# Fitting a two-helix binder to a greasy, positively edged surface

How does a small protein hold on to a surface that is mostly grease, with charge scattered around it? The target is a bacterial iron-containing alcohol dehydrogenase, or possibly one domain of it. Its binding site is built mainly from helices. M28, I61, L65, F79, L83, L86 and V90 offer oily surface, while R57, K87 and K89 bring positive charge, and H6, N24 and N35 can form hydrogen bonds. A binder therefore has to bury hydrophobic side chains without ignoring the polar groups beside them.

Target sequence: MLGVMHSMAHKLGSFHHIPHGIANALMMEEVLRFNANPIPRKMGTFPQYDHPHTLERYLEIASALGIDGNSKEEQFENFLKALRELKAKVGIKPSIRDYVPDEADFLARLDDMTEQAFDDQCTGANPRYPLMEEIKEMYLHAYYQS

The starting binder has 65 residues. Helix 1 supplies most of the oily contacts, including L7, V11, F14, L15 and L18. Helix 2 adds E34, which forms a salt bridge with the target's R57, and R45, whose side chain hydrogen-bonds to the backbone of the target's A64.

Starting design: DDDDDDLQDLVIRFLDVLLDLVVELEAASDPEDEDEVAEAIKELREILREIRRKARKRQRRRRSR

Co-folded model of the target and the binder:
Amino acid sequence: MLGVMHSMAHKLGSFHHIPHGIANALMMEEVLRFNANPIPRKMGTFPQYDHPHTLERYLEIASALGIDGNSKEEQFENFLKALRELKAKVGIKPSIRDYVPDEADFLARLDDMTEQAFDDQCTGANPRYPLMEEIKEMYLHAYYQS
Amino acid sequence: DDDDDDLQDLVIRFLDVLLDLVVELEAASDPEDEDEVAEAIKELREILREIRRKARKRQRRRRSR
């Protein structure tokens, strides 16, 4: 299972016909931020399996790719920035809105997309199990990303 | 333009390998899983190197036109 990112990206494809690779690229930043946050806003309910090292594991990737920072938070932001720059270099647009410019259509389908992503088996494999409202927030952030 | 399409495909592949690595990191708990993480990191570095190589080659061709 690929986790919540694959579930959310798949629904962008099924609802809005965004190609699989583009959909993954559009959701990656929001999902990385969600997974790297050690304590969800609702509550910390995953004692020894809270994966308190998820951010550090992501920073191992960043370091291996030559991306550094003066703090864990700065290094993580530099990592996300590098991903954004890579996408921009090859013409992958930063937001879902760039691919689904009809805002009313996106918002009209958002609740259905969110519910289907929540029910997807891939979401259960994610290190932090998202609430439907968290999935909806990730979609909205990705839609208005600039 | 074929060079632009090839470069975009490499970036998409890079992001796809990164996605797989992220999932593997959450599951890694034994030595065999850490070998898979290391191989994925190696693949990311190789793809990034190829992206950079193709980007430099594209820039030189545009400059020579």

Structures and outcomes alike are computed, not measured: treat them as sensible estimates from a model. Each step below changes the running best, meaning the best design so far, and is compared with it.

## V37G

What happens when V37, on helix 2 of the binder, loses its side chain and becomes glycine?

Predicted binding is weaker, so the running best stays as it was. V37 makes only slight contact with the target's R57, and G37 makes no steady contact at all. Nearby, the salt bridge between E34 and R57 disappears. L25 gains a backbone hydrogen bond to R57, and I41 and R45 now pack against A64, but these gains do not make up the difference. A likely reason is that glycine, having no side chain, makes a helix more flexible.

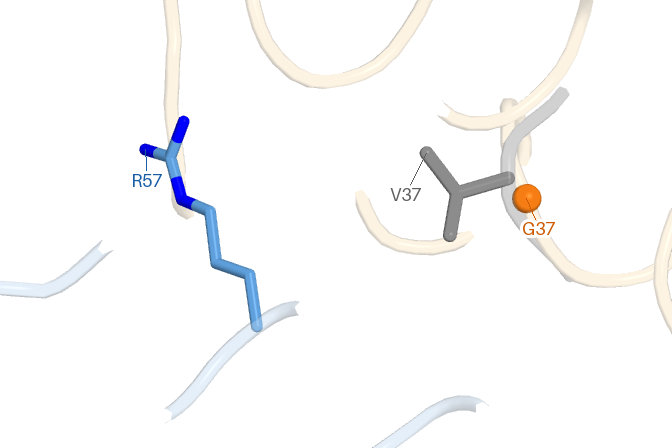
Close-up of V37G, with the old side chain in gray, the new one in orange and the target's R57 in blue. The close-ups each come from a single predicted structure, whose polar contacts are dashed; a bond that most other predictions lack is treated as absent in the text.

## A55Y

A55 sits farther along helix 2 and has no steady contact with the target. What does a large aromatic side chain do there?

The substitution is superior by the score, and A55Y is carried forward. Y55 now packs against the target's K89, and L48 of the binder gains a contact with L86. The side chain of R45 gives up its hydrogen bond to the backbone of A64. The gain probably reflects size: tyrosine can cover surface that alanine is too small to reach, and its ring can lie favorably against a lysine.

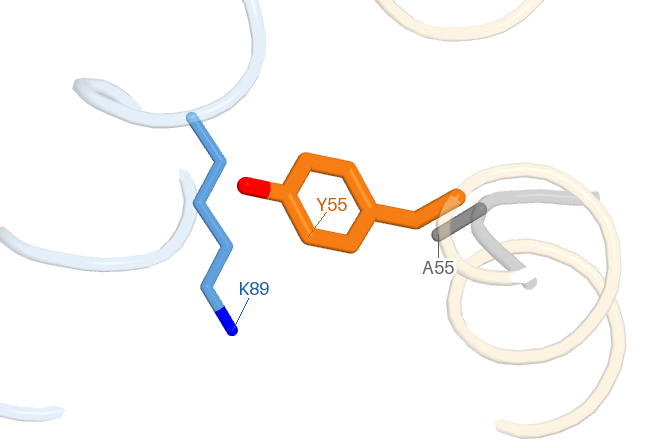
Close-up of A55Y beside the target's K89.

## L44F

L44, on helix 2, lightly touches the target's I61 and L65. Can phenylalanine, also hydrophobic but bulkier, take its place?

The substitution is computed to be strongly unfavorable, and the running best is kept. The model no longer settles on a reliable placement for the binder, so there are no new contacts to interpret. The extra bulk of the ring may be hard to accommodate here, but that is an inference from size alone.

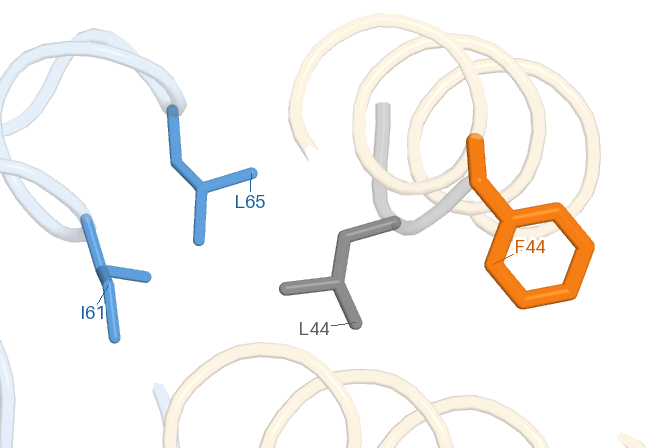
Close-up of L44F laid onto the earlier design's pose, with the target's I61 and L65.

## L7F

L7 lies near the start of helix 1 and packs against the target's V90. What if it, too, becomes phenylalanine?

By the score this variant is far inferior, and it is not carried forward. Again the model gives no placement it can trust, so the fate of the V90 contact cannot be read. Leucine and phenylalanine are both hydrophobic, which makes shape and size the more plausible issue. The contacts themselves do not settle the matter.

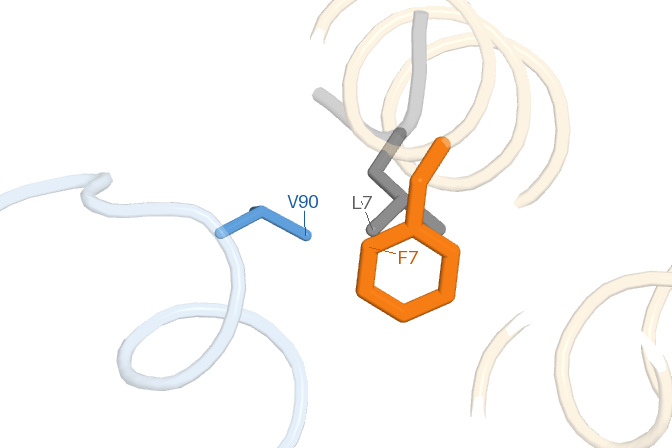
Close-up of L7F and the target's V90.

## V23I + Y55F

This step pairs two substitutions. V23, on helix 1, has no steady target contact and gains one carbon as isoleucine; Y55, on helix 2, loses its hydroxyl as phenylalanine. Does the pair shift the balance?

Predicted binding is essentially unchanged, and the running best stays in place. I23 reaches the target's M1, and F55 touches L86 and V90 as well as K89. Meanwhile L48 loses its contact with L86. One reading is that the aromatic ring at position 55 matters more than its hydroxyl, though the accompanying V23I could be masking a small effect.

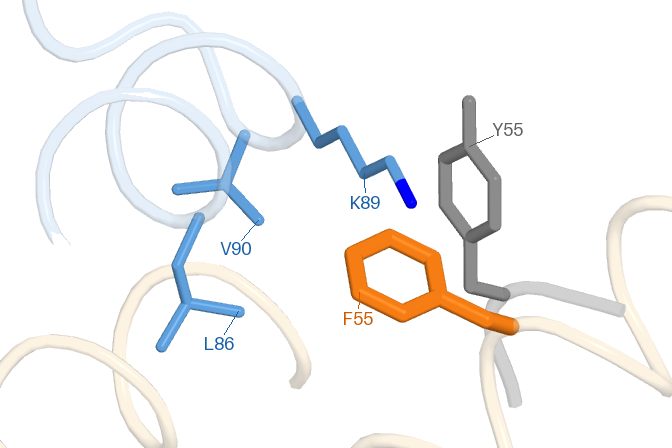
Close-up of Y55F with the target's L86, K89 and V90.

## E34K

E34, on helix 2, forms a salt bridge with the target's R57. What follows when its negative charge is replaced by a positive one?

The modelled interaction gets weaker, and the running best does not change. The salt bridge is gone, and K34 has no steady target contact. L19 also loses its contact with H6, while the side chain of R45 regains a hydrogen bond to the backbone of A64. Charge offers a simple explanation: lysine cannot pair with arginine, and two positive groups in the same neighborhood tend to repel.

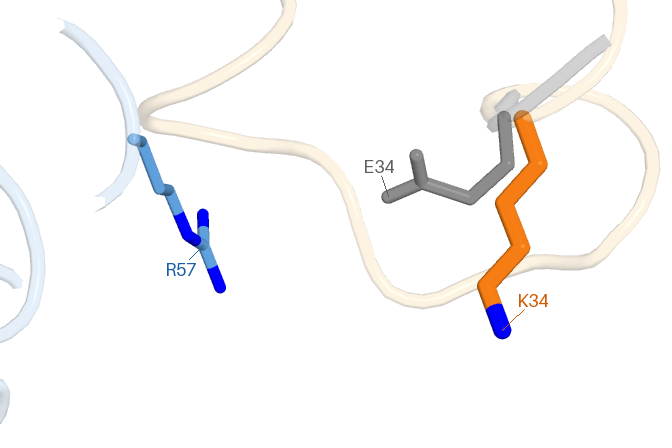
Close-up of E34K near the target's R57.

## L15F + L48Y

Here two leucines become aromatic together: L15, on helix 1, becomes phenylalanine, and L48, on helix 2, becomes tyrosine. Does the site have use for the larger side chains?

Predicted binding is stronger, and both substitutions join the running best. L15 packs against the target's A25 and K87; F15 keeps those contacts and adds M28 and L83. Y48 keeps the contact of L48 with L86 and adds L65. F14 also gains L83, and I51 gains L86, while V22 loses L32. Broader hydrophobic coverage is a reasonable explanation, but the two changes arrive together, so neither can claim the improvement alone.

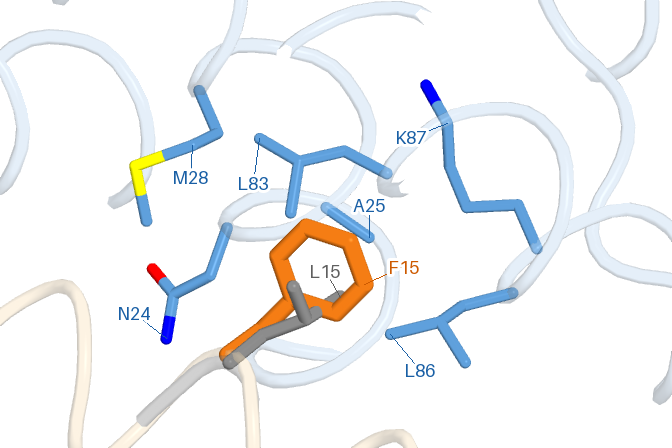
Close-up of L15F with the target's N24, A25, M28, L83, L86 and K87.

## L19E

L19, on helix 1, packs against the target's M5 and H6. How does this spot respond to a negatively charged side chain?

The substitution comes out even with the running best, which is retained. E19 still packs against M5 and H6, adds a contact with N24, and hydrogen-bonds to both H6 and N24. A fair inference is that these polar interactions offset the loss of leucine's greasy surface. This part of the target has partners for either kind of side chain.

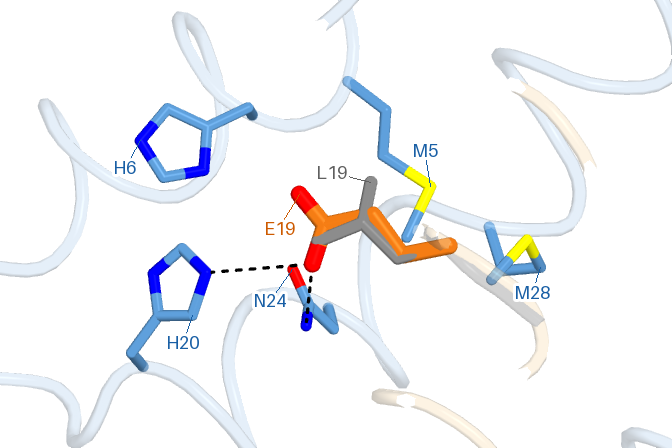
Close-up of L19E among the target's M5, H6, H20, N24 and M28.

## D16N + L19E

What if the same L19E is joined by D16N, a change that removes a negative charge from the neighboring stretch of helix 1?

Again there is no meaningful difference from the running best, so neither substitution is adopted. D16 only grazes the target's N24, whereas N16 hydrogen-bonds to it. E19 now hydrogen-bonds to H6, H20 and N24 and packs against N24, but it no longer packs against M5 or H6. F15 also picks up N24. The new hydrogen bonds may simply be balancing the lost hydrophobic packing.

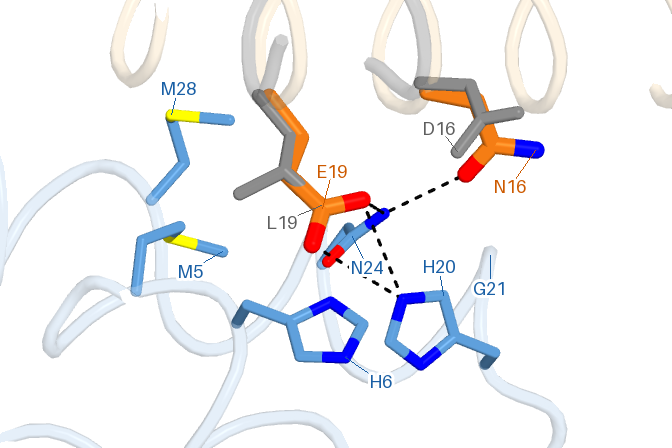
Close-up of L19E and D16N with the target's M5, H6, H20, G21, N24 and M28.

## S64A

S64 is next to last in the binder, far from any steady target contact. Does trading its hydroxyl for a plain methyl group matter?

The effect is computed to be neutral, and S64 remains in the running best. Neither S64 nor A64 of the binder makes a steady contact with the target. With nothing gained or lost at the interface, a flat result is what one would expect.

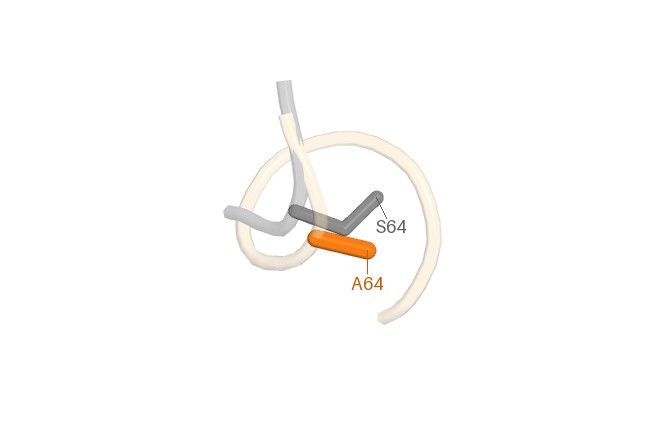
Close-up of S64A, where no target residue is close enough to be drawn.

## F15W + E26K

F15 becomes the still larger tryptophan, while E26, toward the end of helix 1, changes from negative to positive. How does the pair fare?

Predicted binding is much weaker, and the running best is unchanged. W15 keeps every target contact of F15: A25, M28, L83 and K87. E26, by contrast, loses its hydrogen bond to N35, and K26 has no steady contact. Farther away, Q8 no longer packs against V90, and L18 no longer packs against F79. Tryptophan's bulk or the reversed charge could be responsible; the pair does not separate them, and the contacts alone do not account for so large a drop.

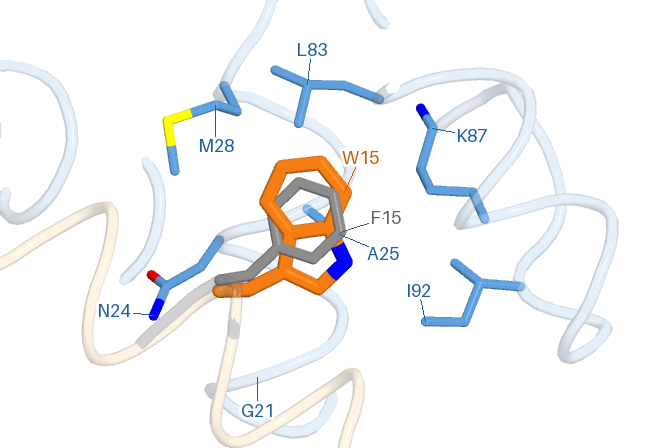
Close-up of F15W with the target's G21, N24, A25, M28, L83, K87 and I92.

## E26Q + I41R

This time E26 becomes glutamine, which is similar in size but uncharged, and I41, on helix 2, becomes arginine. What does the model make of the two?

They leave predicted binding about where it was, and neither is carried forward. Q26 only brushes the target's N35 and H51, without the hydrogen bond that E26 makes to N35. R41 packs against A64 and forms a salt bridge with E60, though it also brings a positive charge close to R57. That attraction to E60 may offset the less favorable changes, but the separate effects remain hidden.

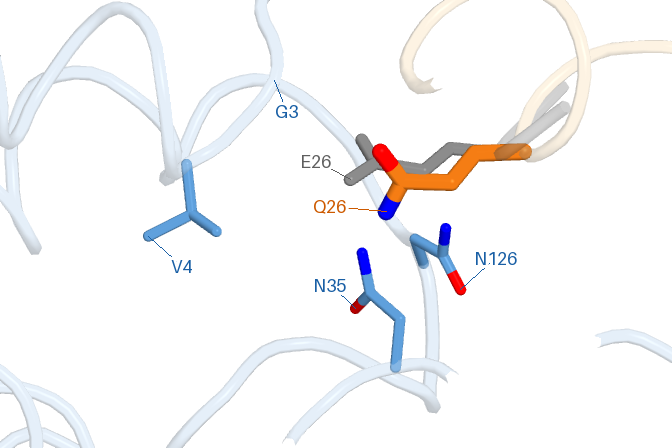
Close-up of E26Q near the target's G3, V4, N35 and N126.

## Q8H + E34W

Q8, near the start of helix 1, becomes histidine, and E34, on helix 2, becomes tryptophan. Can the interface absorb both changes?

By the score the variant matches the running best, which stays as it is. H8 still packs against V90 but loses the side-chain hydrogen bond that Q8 makes to the backbone of V90. W34 gives up the salt bridge and only skims R57, while L25 gains a backbone hydrogen bond to R57. Unlike lysine, tryptophan adds no positive charge near R57, which may be why losing this salt bridge is tolerated here.

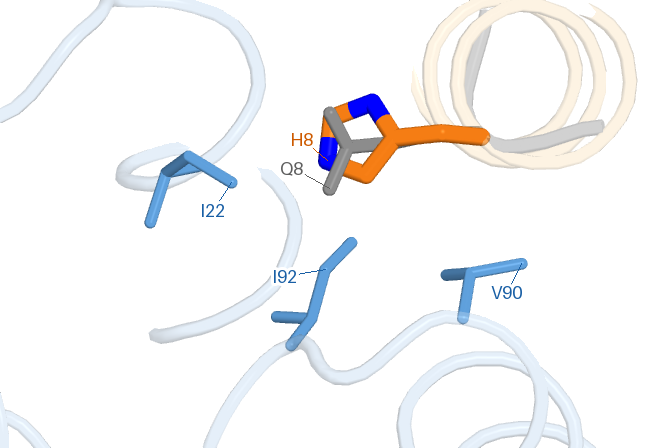
Close-up of Q8H with the target's I22, V90 and I92.

## L21F + L25Q

Two leucines on helix 1 change in different directions: L21 becomes aromatic and L25 becomes polar. Where does that leave the design?

It leaves predicted binding nearly level, and the running best is kept. L21 packs only against I61, while F21 reaches R57, Y58 and I61. Q25 keeps the contact with R57 but loses Y58. Elsewhere E26 packs against N35, V37 against R57 and I41 against E60. The larger ring at position 21 may compensate for the less greasy side chain at 25, although the pair cannot prove it.

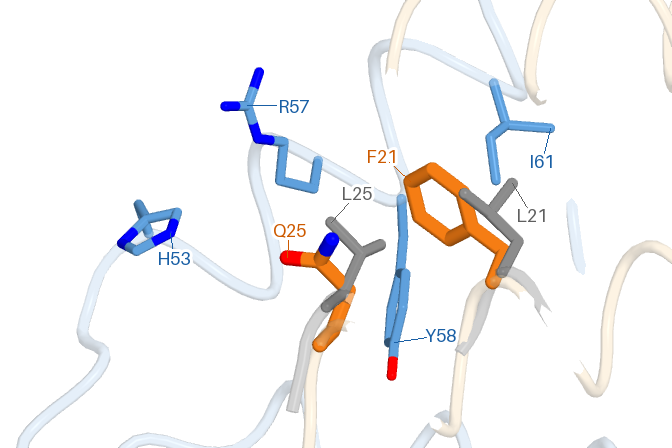
Close-up of L25Q and L21F with the target's H53, R57, Y58 and I61.

## R45K + I51H

On helix 2, R45 becomes lysine, keeping its positive charge, and I51 becomes the more polar histidine. Does the interface notice?

Hardly: the modelled interaction neither strengthens nor weakens appreciably, and the substitutions are set aside. K45 touches A64 and L65 only lightly, where R45 packs against A64. H51 keeps L86 and adds K89. At the same time L7 loses V90, and the side chain of R58 loses its hydrogen bond to the backbone of K89. The contacts do not explain why these losses cost so little.

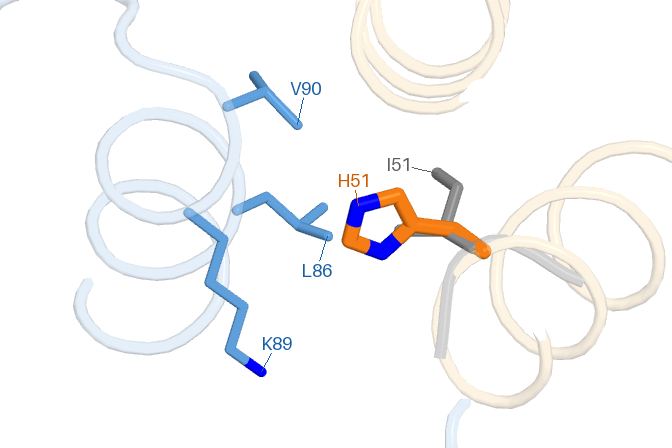
Close-up of I51H with the target's L86, K89 and V90.

## P31A

P31 sits at the beginning of helix 2, without a steady target contact. What does replacing it with alanine do?

Predicted binding holds steady, and P31 stays in the running best. A31 has no steady contact either, so the interface offers no reason for a shift. Any effect on the binder's own folding is not visible from these contacts.

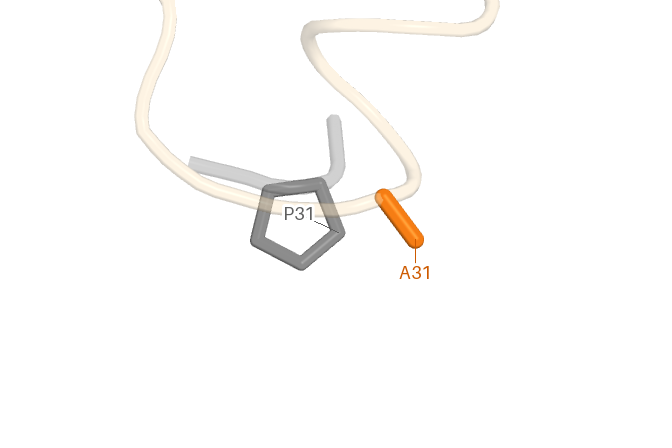
Close-up of P31A, with no target residue close enough to be drawn.

## R58L

R58, late in helix 2, uses its side chain to hydrogen-bond to the backbone of the target's K89. What if that side chain becomes greasy and uncharged?

The substitution is computed to be neither favorable nor unfavorable, and the running best remains unchanged. L58 makes no steady contact, so the hydrogen bond is lost without a replacement. The likely inference is that this bond contributes little overall, perhaps because arginine gives up favorable contact with water to make it.

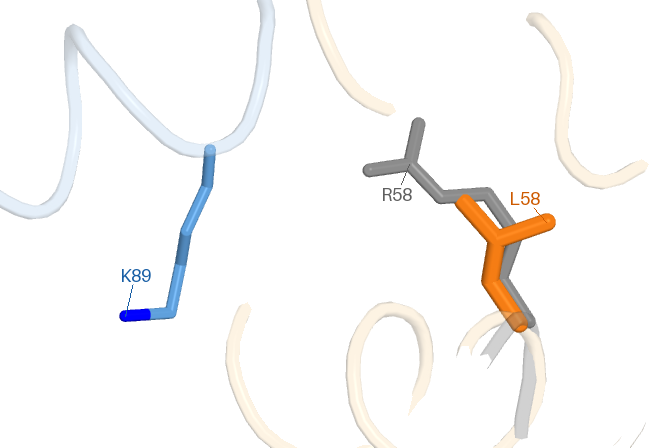
Close-up of R58L near the target's K89.

## The overall best design

The overall best is the starting design with A55Y, L15F and L48Y. Its predicted binding is far stronger than that of the start, and the model places it with confidence.

Final design: DDDDDDLQDLVIRFFDVLLDLVVELEAASDPEDEDEVAEAIKELREIYREIRRKYRKRQRRRRSR

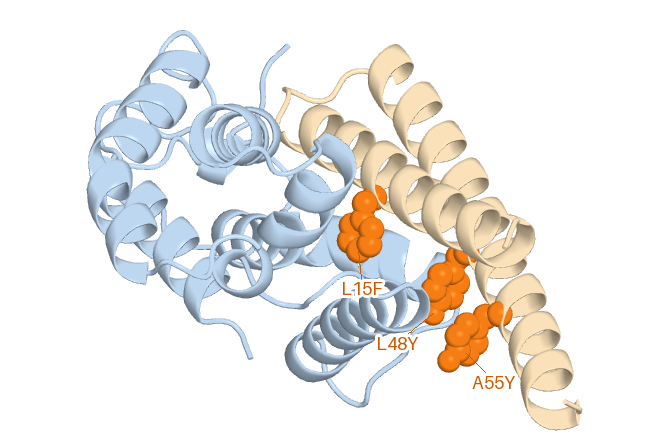
The whole final complex, with the target in pale blue, the binder in pale orange and the side chains that differ from the start as orange spheres.

## What this target wants from a binder

The predictions favor a broad hydrophobic face on helix 1. V11, F14, F15 and L18 cover the target's A25, M28, L65, F79, L83, L86 and V90. Of these, only position 15 is tested here. Phenylalanine there belongs to an improved pair, while tryptophan belongs to a much poorer one, so going larger still is a risk rather than a proven fault.

On helix 2, the predictions favor aromatic side chains at 48 and 55. Y55 has the clearest support because A55Y is tested alone; phenylalanine appears to serve about as well there, with some doubt from its partner change. Y48 shares its credit with F15. Bulk is not welcome everywhere, however: phenylalanine at 7 or 44 is strongly disfavored, so leucine is the safer choice at both.

Charge needs similar care. Near the target's R57, position 34 suits glutamate and disfavors lysine. Tryptophan seems tolerable when paired with Q8H, so avoiding positive charge may matter more than keeping the salt bridge. At 26, glutamate or perhaps glutamine looks safer than lysine, though every test there includes a second change. Position 19 accepts either leucine or glutamate, and glycine at 37 is best avoided.

Finally, a visible contact is not always a valuable one. Losing the hydrogen bond from R58 changes little in the model, while a single added ring at L7 or L44 costs a great deal. For this target, the predictions favor filling the oily surface where there is room and keeping extra positive charge away from R57.